Shaping a nanobody against a ribosomal subunit interface protein

Our starting design was a 112-residue nanobody, modelled against a helical face of a ribosomal subunit interface protein from Burkholderiaceae. Every structure and outcome here was computed, with the effect of each change inferred from predictions rather than measured.

The target sequence, possibly a single domain of the protein, was: MRRTISDWTFRIMVEIQFENLPQSDAIEAAVNRFVMRLEATLCETTRCRVSVAADASRPVSGGPFFVHIEVDTPEKDLVSDEVSDIDVCVALLNAFHDMQTRARAHMRNERVALSACDRTLAGYRPRA

The starting nanobody was: EVQLVESGGGLVQAGGSLRLSCVASGILTDDTIMAWYRQPPGNERDWVATIFDDFISYADSVKGRFTVSRDNAKNTLYLQMNSLEPEDTATYYCWDYDEDIWGQGTLVTVSS

Here is the predicted structure of the unmutated complex.
């Protein structure tokens, strides 16, 4: 089942798909914290899709977890390698680290000024 | 331009304890994601533990024996290692998630 996560500080749509495991608030919270870092790096992202799957061929308590991430940017879509680990937190960390590395490389290639969005958002109060 | 320097490695008897330090040249906050890895002689680098915010995660092989902590005032990450086993012999590295940088490592040798 696909879940959409929004944080009051985010402008990005976060979608999480759980395969062969139940929805988890802990996983959603962890994803949200990692996505904050991606948004800060990329500045202009519209959607982040995270797939978390358990191994359906394993007993309930034993299968590895598989994590895959896709991020939409104005220039192109970024896609992580699928990462697996027996610990879902480790799989999430490694998958988001892979995506963070790709995001940093993407921004170097686009030569976009980094962090201007971060400083503005961190203290921003709309004037209206 | 963040640099990481590990220290505290050495020779210790099995069952003993050792505390490793990783000093960062940048500012550490609760929002900084840091990890410990280790590379046993002749093997690949293995994940040991990660700390970010209130969350700490450990590899199964070290749970209950190792404790990660952080002193932000000193820009230092710690790894307290108790009940050491010969299998814990490795070079231990700290790693900064956001900067994707590694320290030079500190060698821990656990004798039987």
């Amino acid at each position: 089942m696909r879940r959409t996560i929004s944080d009051w500080t985010f402008r990005i749509m976060v979608e999480i798909q759980f395969e062969n495991l139940p929805q988890s608030d802990a996983i959603e919270a962890a994803v949200n914290r990692f996505v904050m870092r991606l948004e800060a790096t990329l500045c202009e992202t519209t959607r982040c899709r995270v797939s978390v799957a358990a191994d359906a061929s394993r007993p309930v308590s034993g299968g590895p977890f598989f994590v895959h991430i896709e991020v939409d940017t104005p220039e192109k879509d970024l896609v992580s390698d699928e990462v697996s680990d027996i610990d879902v937190c480790v799989a999430l960390l490694n998958a988001f680290h892979d995506m963070q590395t790709r995001a940093r490389a993407h921004m170097r290639n686009e030569r976009v000024a980094l962090s201007a969005c971060d400083r503005t958002l961190a203290g921003y109060r709309p004037r209206a | 331009e963040v640099q990481l320097v590990e220290s505290g490695g050495g020779l210790v008897q099995a069952g003993g304890s050792l505390r490793l330090s990783c000093v960062a040249s940048g500012i550490l906050t609760d929002d900084t994601i840091m990890a410990w890895y280790r590379q046993p002689p002749g093997n690949e680098r293995d994940w040991v533990a990660t700390i970010f915010d209130d969350f700490i995660s450990y590899a199964d092989s070290v749970k209950g024996r190792f404790t990660v902590s952080r002193d932000n005032a000193k820009n230092t990450l710690y790894l307290q290692m108790n009940s050491l086993e010969p299998e814990d012999t490795a070079t231990y590295y700290c790693w900064d998630y956001d900067e994707d940088i590694w320290g030079q490592g500190t060698l821990v040798t656990v004798s039987s």

Numbering runs sequentially along each chain, without an antibody scheme. In CDR1, the backbone of the binder's Asp31 hydrogen-bonded to target Arg37, and Ile33 rested on target Phe34 and Arg37. In CDR2, Phe52 lay against target Arg33 and Phe34, while Asp53 formed a salt bridge with Arg33. Framework Trp47 covered target Val90. From CDR3, Tyr97 reached across both contacted helices, Asp98 paired with target Arg37, and Trp95 and Asp100 met target His97. Each candidate carried binder substitutions made on the working design, the best so far, and was compared with it.

The first candidate combined p.Asp53Gly and p.Ser57Asp in CDR2, and the pair was expected to help. Glycine gave up the salt bridge to target Arg33, leaving only a glancing contact. Asp57 settled against target Cys89, which serine had merely grazed, but brought its negative charge close to target Asp87. Binder Tyr97 also lost touch with target Gln100. These contacts did not explain the gain, and neither substitution could be credited alone. Both entered the working design.

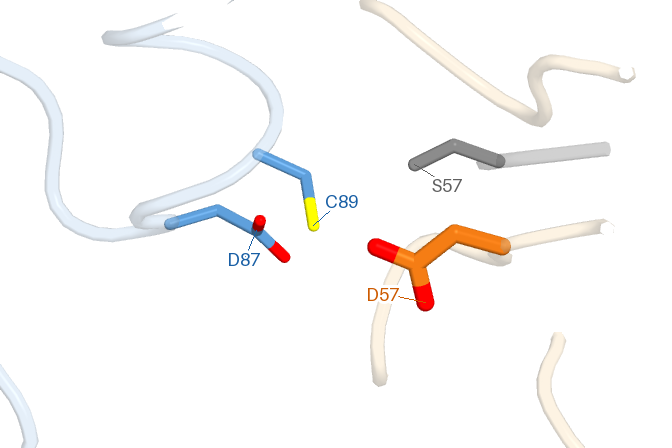
The p.Ser57Asp substitution beside target Asp87 and Cys89, with the old side chain gray, the new one orange and target residues blue. Only one of the repeated predictions is pictured each time, with dashes for its possible hydrogen bonds; the discussion ignores those that don't recur across predictions.

Next came p.Trp95Met in CDR3, which was expected to hurt badly. The tryptophan had lain against target Leu93 and His97, and with methionine the complex could not be modelled reliably. Methionine is also hydrophobic, so the loss suggested a need for the broad, rigid surface of the indole ring. Trp95 stayed.

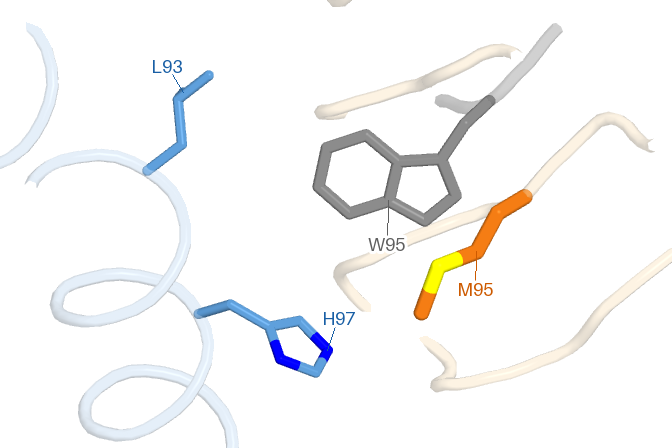
The p.Trp95Met substitution with target Leu93 and His97.

With p.Asp100Asn, also in CDR3, the change was expected to hurt. Aspartate had both leaned on target His97 and hydrogen-bonded to it, whereas asparagine kept the contact without the bond. The two are nearly the same size, so the charged carboxylate was probably the better partner for the histidine. We kept Asp100.

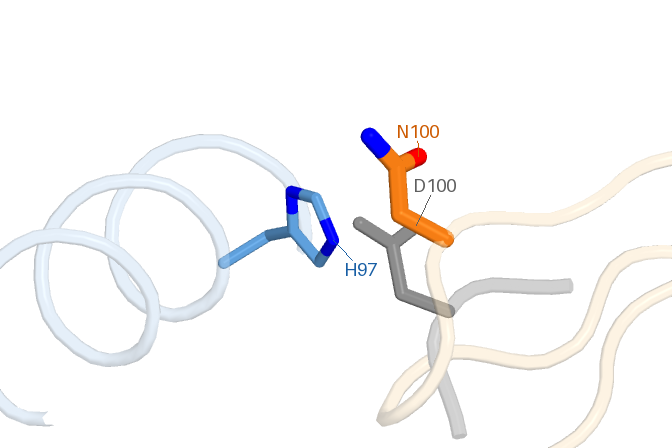
The p.Asp100Asn substitution next to target His97.

The substitution p.Tyr97Lys was expected to hurt severely. This CDR3 tyrosine had nestled among target Phe34, Arg37, Leu93, Phe96 and His97, with a hydrogen bond to the backbone of Phe96. Lysine yielded no dependable binding arrangement. A flexible, positive chain would presumably fill that largely hydrophobic site poorly while placing its charge near Arg37. The tyrosine remained.

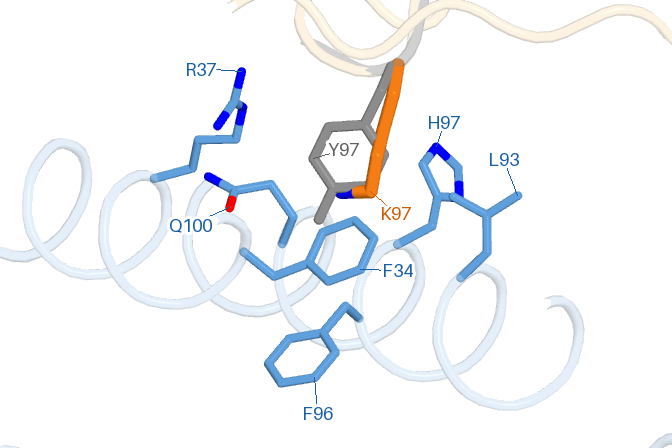
The p.Tyr97Lys variant laid onto the earlier pose, with target Phe34, Arg37, Leu93, Phe96, His97 and Gln100.

We then had p.Asp31Glu in CDR1 with p.Asp57Ser in CDR2, a combination expected to hurt. In the working design, Asp31 had formed a salt bridge with target Arg33. The longer glutamate lost it, though the backbone bond to target Arg37 survived. Ser57 stayed against target Cys89 and replaced the like-charge approach to target Asp87 with a hydrogen bond, which looked favorable. Elsewhere, binder Asp100 lost its bond to target His97. The broken interactions may have outweighed the new one, but the blame could not be divided, and both aspartates were retained.

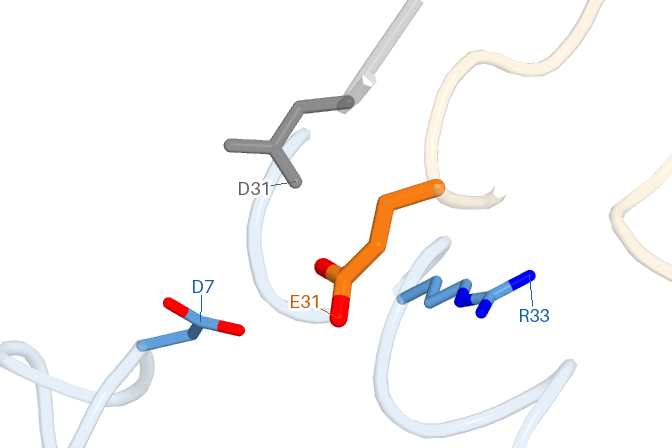
The p.Asp31Glu substitution with target Asp7 and Arg33.

Pairing p.Tyr58Arg in CDR2 with p.Tyr97Arg in CDR3 was expected to hurt a great deal. Tyr58 had only brushed target Asp87, while Tyr97 had occupied the site lined by target Phe34, Leu93 and Phe96. The candidate could not be placed with confidence. After the lysine result, position 97 was the likelier culprit, although a contribution from position 58 could not be excluded. Neither arginine was adopted.

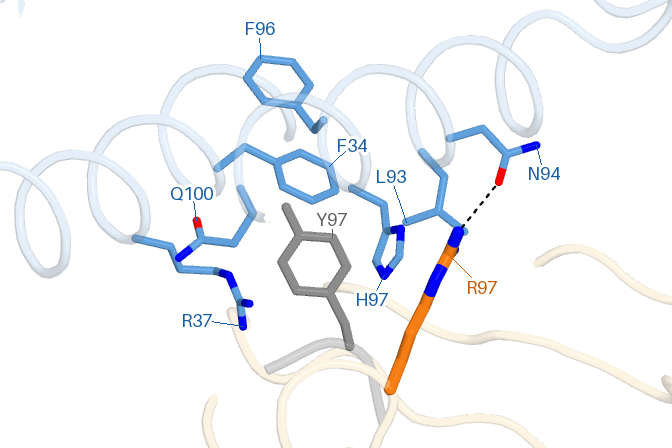
The p.Tyr97Arg substitution among target Phe34, Arg37, Leu93, Asn94, Phe96, His97 and Gln100.

For p.Gly53Arg in CDR2, the expectation was that it would hurt heavily. Glycine had sat at the edge of contact with target Arg33, and arginine left the docking uncertain. Since both aspartate and glycine had been accommodated here, a plausible reading was that a long, positive side chain crowded and repelled the target's arginine. Gly53 was kept.

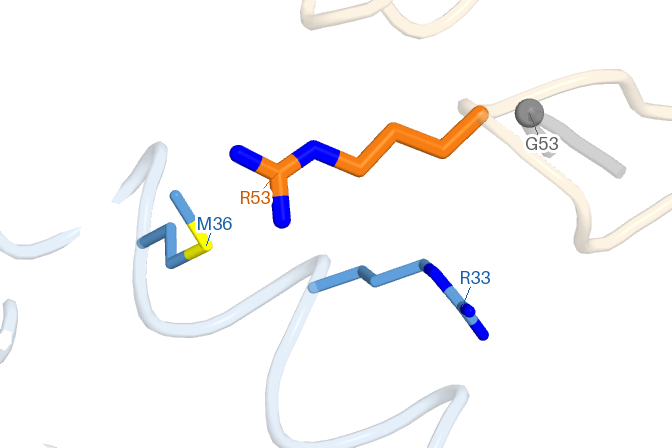
The p.Gly53Arg substitution near target Arg33 and Met36.

At the neighboring position, p.Phe52Val was expected to help. In the working design, the phenylalanine had rested only on target Phe34, yet the smaller valine reached Ala30, Arg33 and Phe34. The backbone of binder Asp30 also gained a hydrogen bond to target Arg33, and binder Thr50 came against target Cys89. Removing the ring apparently let the binder sit more snugly on the helix. Val52 joined the working design.

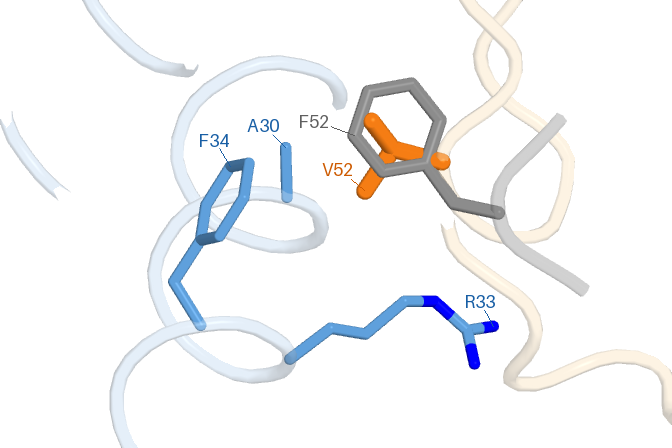
The p.Phe52Val substitution against target Ala30, Arg33 and Phe34.

In CDR1, p.Ile33Arg was expected to hurt sharply. The isoleucine had pressed against target Phe34 and Arg37, and its replacement gave no trustworthy complex. The likely cost was twofold: a compact hydrophobic partner for Phe34 disappeared, and a positive charge arrived beside Arg37. The binder kept its isoleucine.

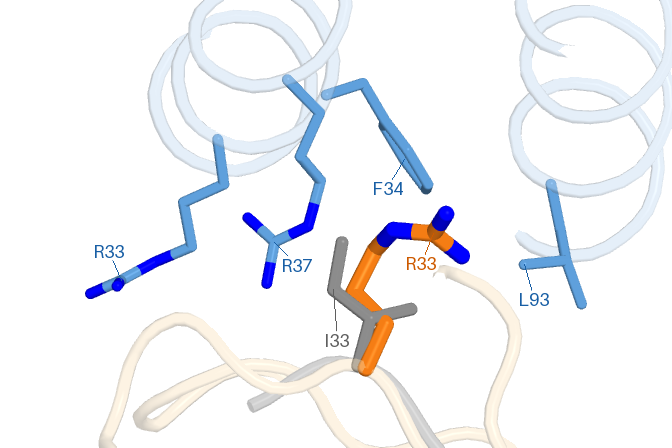
The p.Ile33Arg variant laid onto the earlier pose, with target Arg33, Phe34, Arg37 and Leu93.

Together, p.Thr32Asp in CDR1 and p.Val52Ile in CDR2 were expected to make little difference. Asp32 skimmed target Arg37 just as threonine had, and Ile52 met the same target residues as valine, namely Ala30, Arg33 and Phe34. Binder Asp31 lost a salt bridge that it had been making with target Arg37. From this candidate alone, we could not tell whether both substitutions were neutral or their effects cancelled. The working design was unchanged.

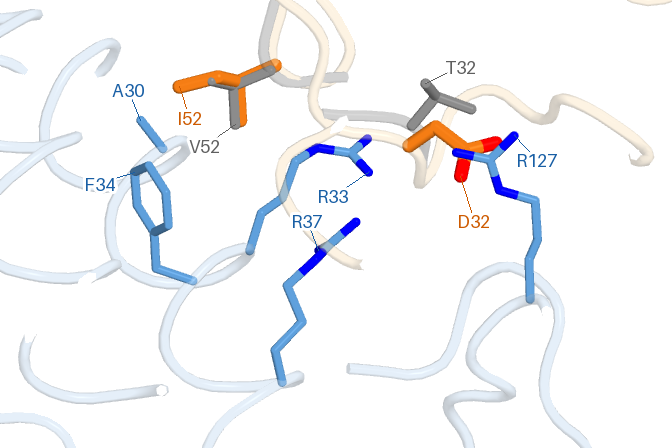
The p.Val52Ile and p.Thr32Asp substitutions, with the old binder laid onto the new pose, near target Ala30, Arg33, Phe34, Arg37 and Arg127.

On its own, p.Thr32Asp was expected to hurt. An acid near target Arg37 might seem attractive, but it again made only a marginal contact, and the bridge from binder Asp31 to that arginine again vanished. Adding a negative charge directly after Asp30 and Asp31 may have disturbed how the loop presented its existing acids. Thr32 stayed.

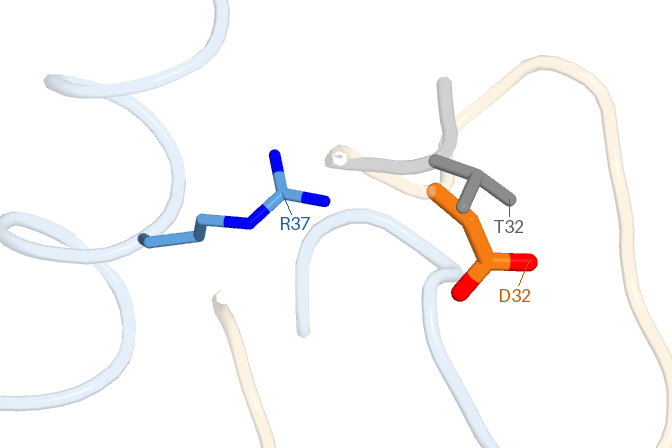
The p.Thr32Asp substitution beside target Arg37.

Taken alone, p.Val52Ile was expected to help. The contacts with target Ala30, Arg33 and Phe34 were the same, so the gain may have come from the extra carbon filling the space more completely while preserving valine's branched shape. This also suggested that the earlier pair had concealed opposing effects. Ile52 was carried forward.

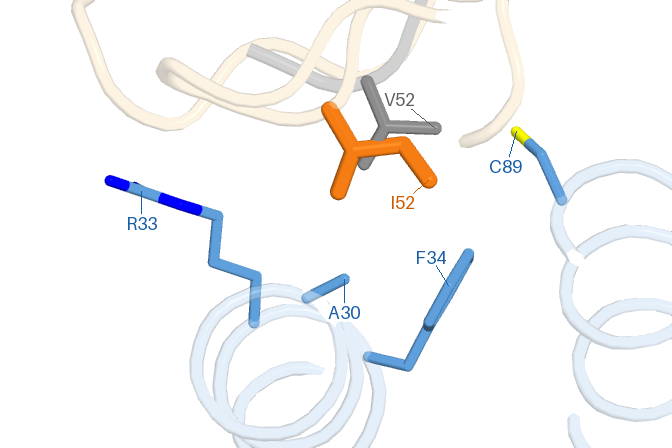
The p.Val52Ile substitution with target Ala30, Arg33, Phe34 and Cys89.

A candidate bearing p.Gly26Phe in CDR1 and p.Phe55Ile in CDR2 was expected to help. Binder position 26 made no lasting contact with the target before or after. At position 55, phenylalanine had touched only target Ala26, whereas isoleucine spread over Ala26, Ala29 and Ala30, although binder Thr50 came away from target Cys89. Alanines leave a low, nonpolar surface on a helix, which a branched aliphatic side chain may fit well. That made Ile55 the more obvious explanation, but it was never tested alone. The working design took both.

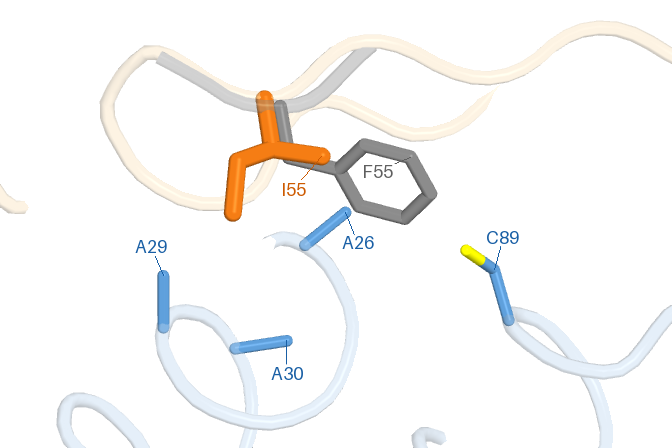
The p.Phe55Ile substitution with target Ala26, Ala29, Ala30 and Cys89.

In CDR3, p.Tyr97Arg together with p.Asp100Glu was expected to hurt greatly. The substitutions removed the tyrosine ring from its site around target Phe96 and lengthened the acid that had bonded to target His97. No credible arrangement emerged. Every candidate with a positive residue at position 97 had behaved this way, so the result said little about glutamate itself. Both substitutions were discarded.

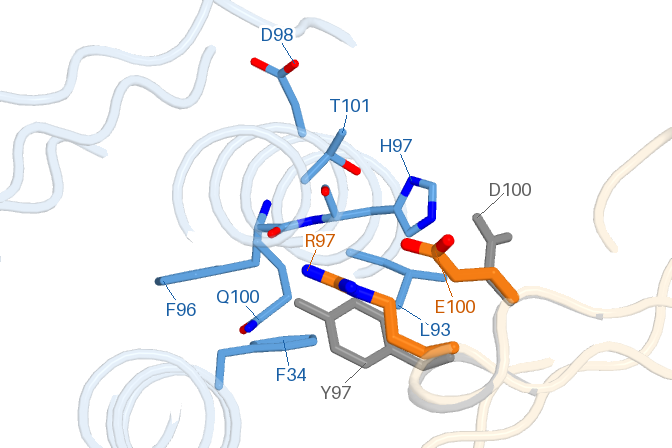
The p.Tyr97Arg and p.Asp100Glu variant laid onto the earlier pose, with target residues including Phe34, Leu93, Phe96 and His97.

The CDR1 pair p.Thr29Ile and p.Asp31Tyr was expected to hurt markedly. Thr29 had had no consistent partner on the target, while Asp31 had engaged target Arg33 through its charge and target Arg37 through its backbone. The new complex was too uncertain to read. Swapping the short acid for a bulky neutral ring was the more probable cause, though isoleucine could also have altered the loop. Neither was kept.

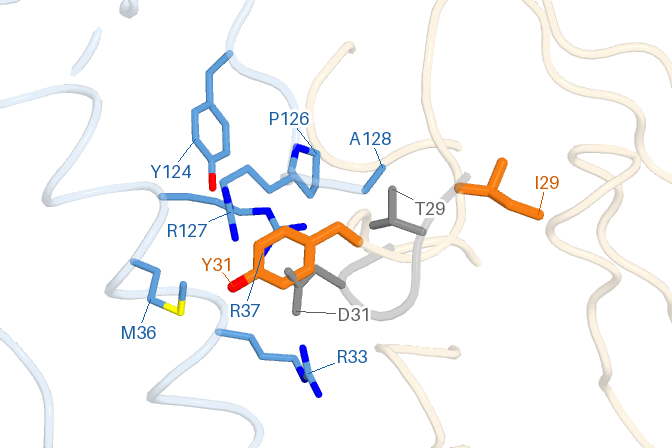
The p.Asp31Tyr and p.Thr29Ile variant laid onto the earlier pose, near target residues including Arg33, Met36, Arg37 and Tyr124.

Restoring the original residue with p.Ile52Phe was expected to hurt substantially. Isoleucine had fitted against target Ala30, Arg33 and Phe34. With phenylalanine the binder shifted, the ring met target Ala30 and Cys89, and a backbone hydrogen bond linked the residue to target Arg33. Its contact with Phe34 disappeared, as did that between binder Ile55 and target Ala30. The ring seemed too bulky for this seating, consistent with the earlier gain from valine. Ile52 remained.

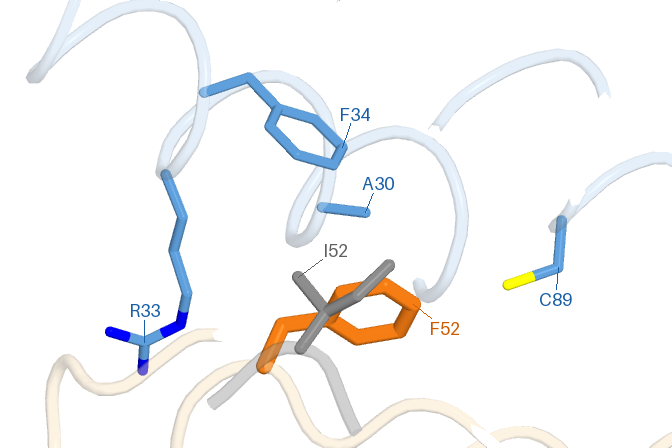
The p.Ile52Phe substitution with target Ala30, Arg33, Phe34 and Cys89.

Combining p.Asp98Ala and p.Glu99Leu in CDR3 was expected to hurt by a wide margin. Asp98 had lain against target Arg37 in a salt bridge, while Glu99 had scarcely reached target Arg125. Without these acids, the binder had no well-defined placement. The lost bridge was the natural suspect, but the substitutions were not separated, and both acids stayed.

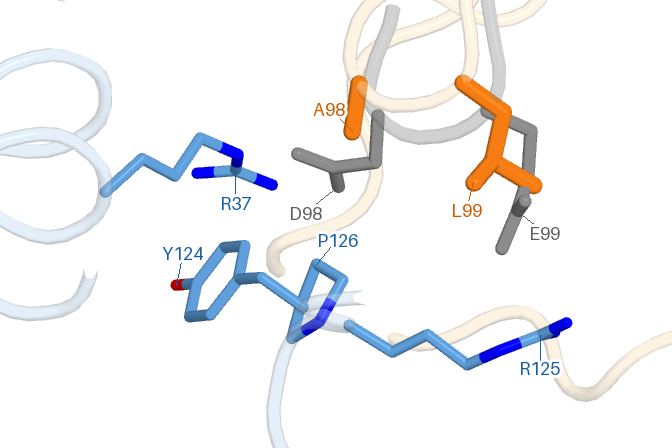
The p.Asp98Ala and p.Glu99Leu variant laid onto the earlier pose, with target Arg37, Tyr124, Arg125 and Pro126.

The best design overall therefore carried p.Gly26Phe, p.Phe52Ile, p.Asp53Gly, p.Phe55Ile and p.Ser57Asp. It was predicted to be far better than the start, with a confidently modelled interface.

Its sequence was: EVQLVESGGGLVQAGGSLRLSCVASFILTDDTIMAWYRQPPGNERDWVATIIGDIIDYADSVKGRFTVSRDNAKNTLYLQMNSLEPEDTATYYCWDYDEDIWGQGTLVTVSS

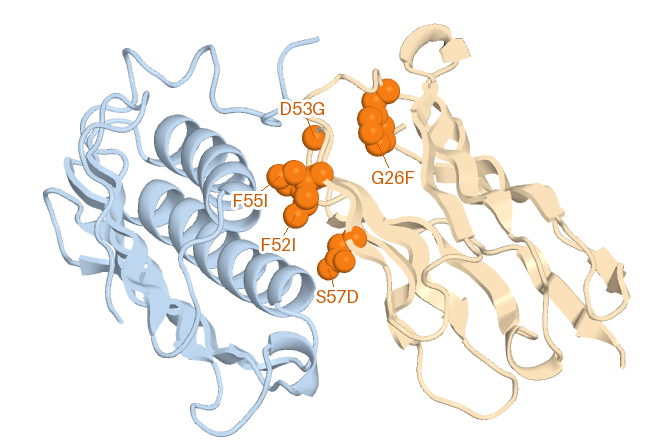
The whole final complex, with the target pale blue, the binder pale orange and side chains that differ from the start as orange spheres.

So what did this target want? The predictions favored aromatic side chains in CDR3: Tyr97 among target Phe34, Arg37, Leu93, Phe96 and His97, and Trp95 against Leu93 and His97. Along the helix running from target Ala26 to Arg37, they favored branched hydrophobic residues at binder positions 33 and 52 and, less certainly, 55. At position 52, isoleucine was preferred to valine, and valine to phenylalanine. Framework Trp47 covered target Asp87 and Val90, but was never varied.

Around that core, the predictions favored well-placed aspartates. Binder Asp31 and Asp54 paired with target Arg33, Asp98 with target Arg37, and Asp100 with target His97, though only Asp100 was tested in isolation. They argued against positive charge at binder positions 33, 53 and 97, methionine at 95, a bulky ring at 52, and an extra acid at 32, where mere nearness to an arginine was not enough.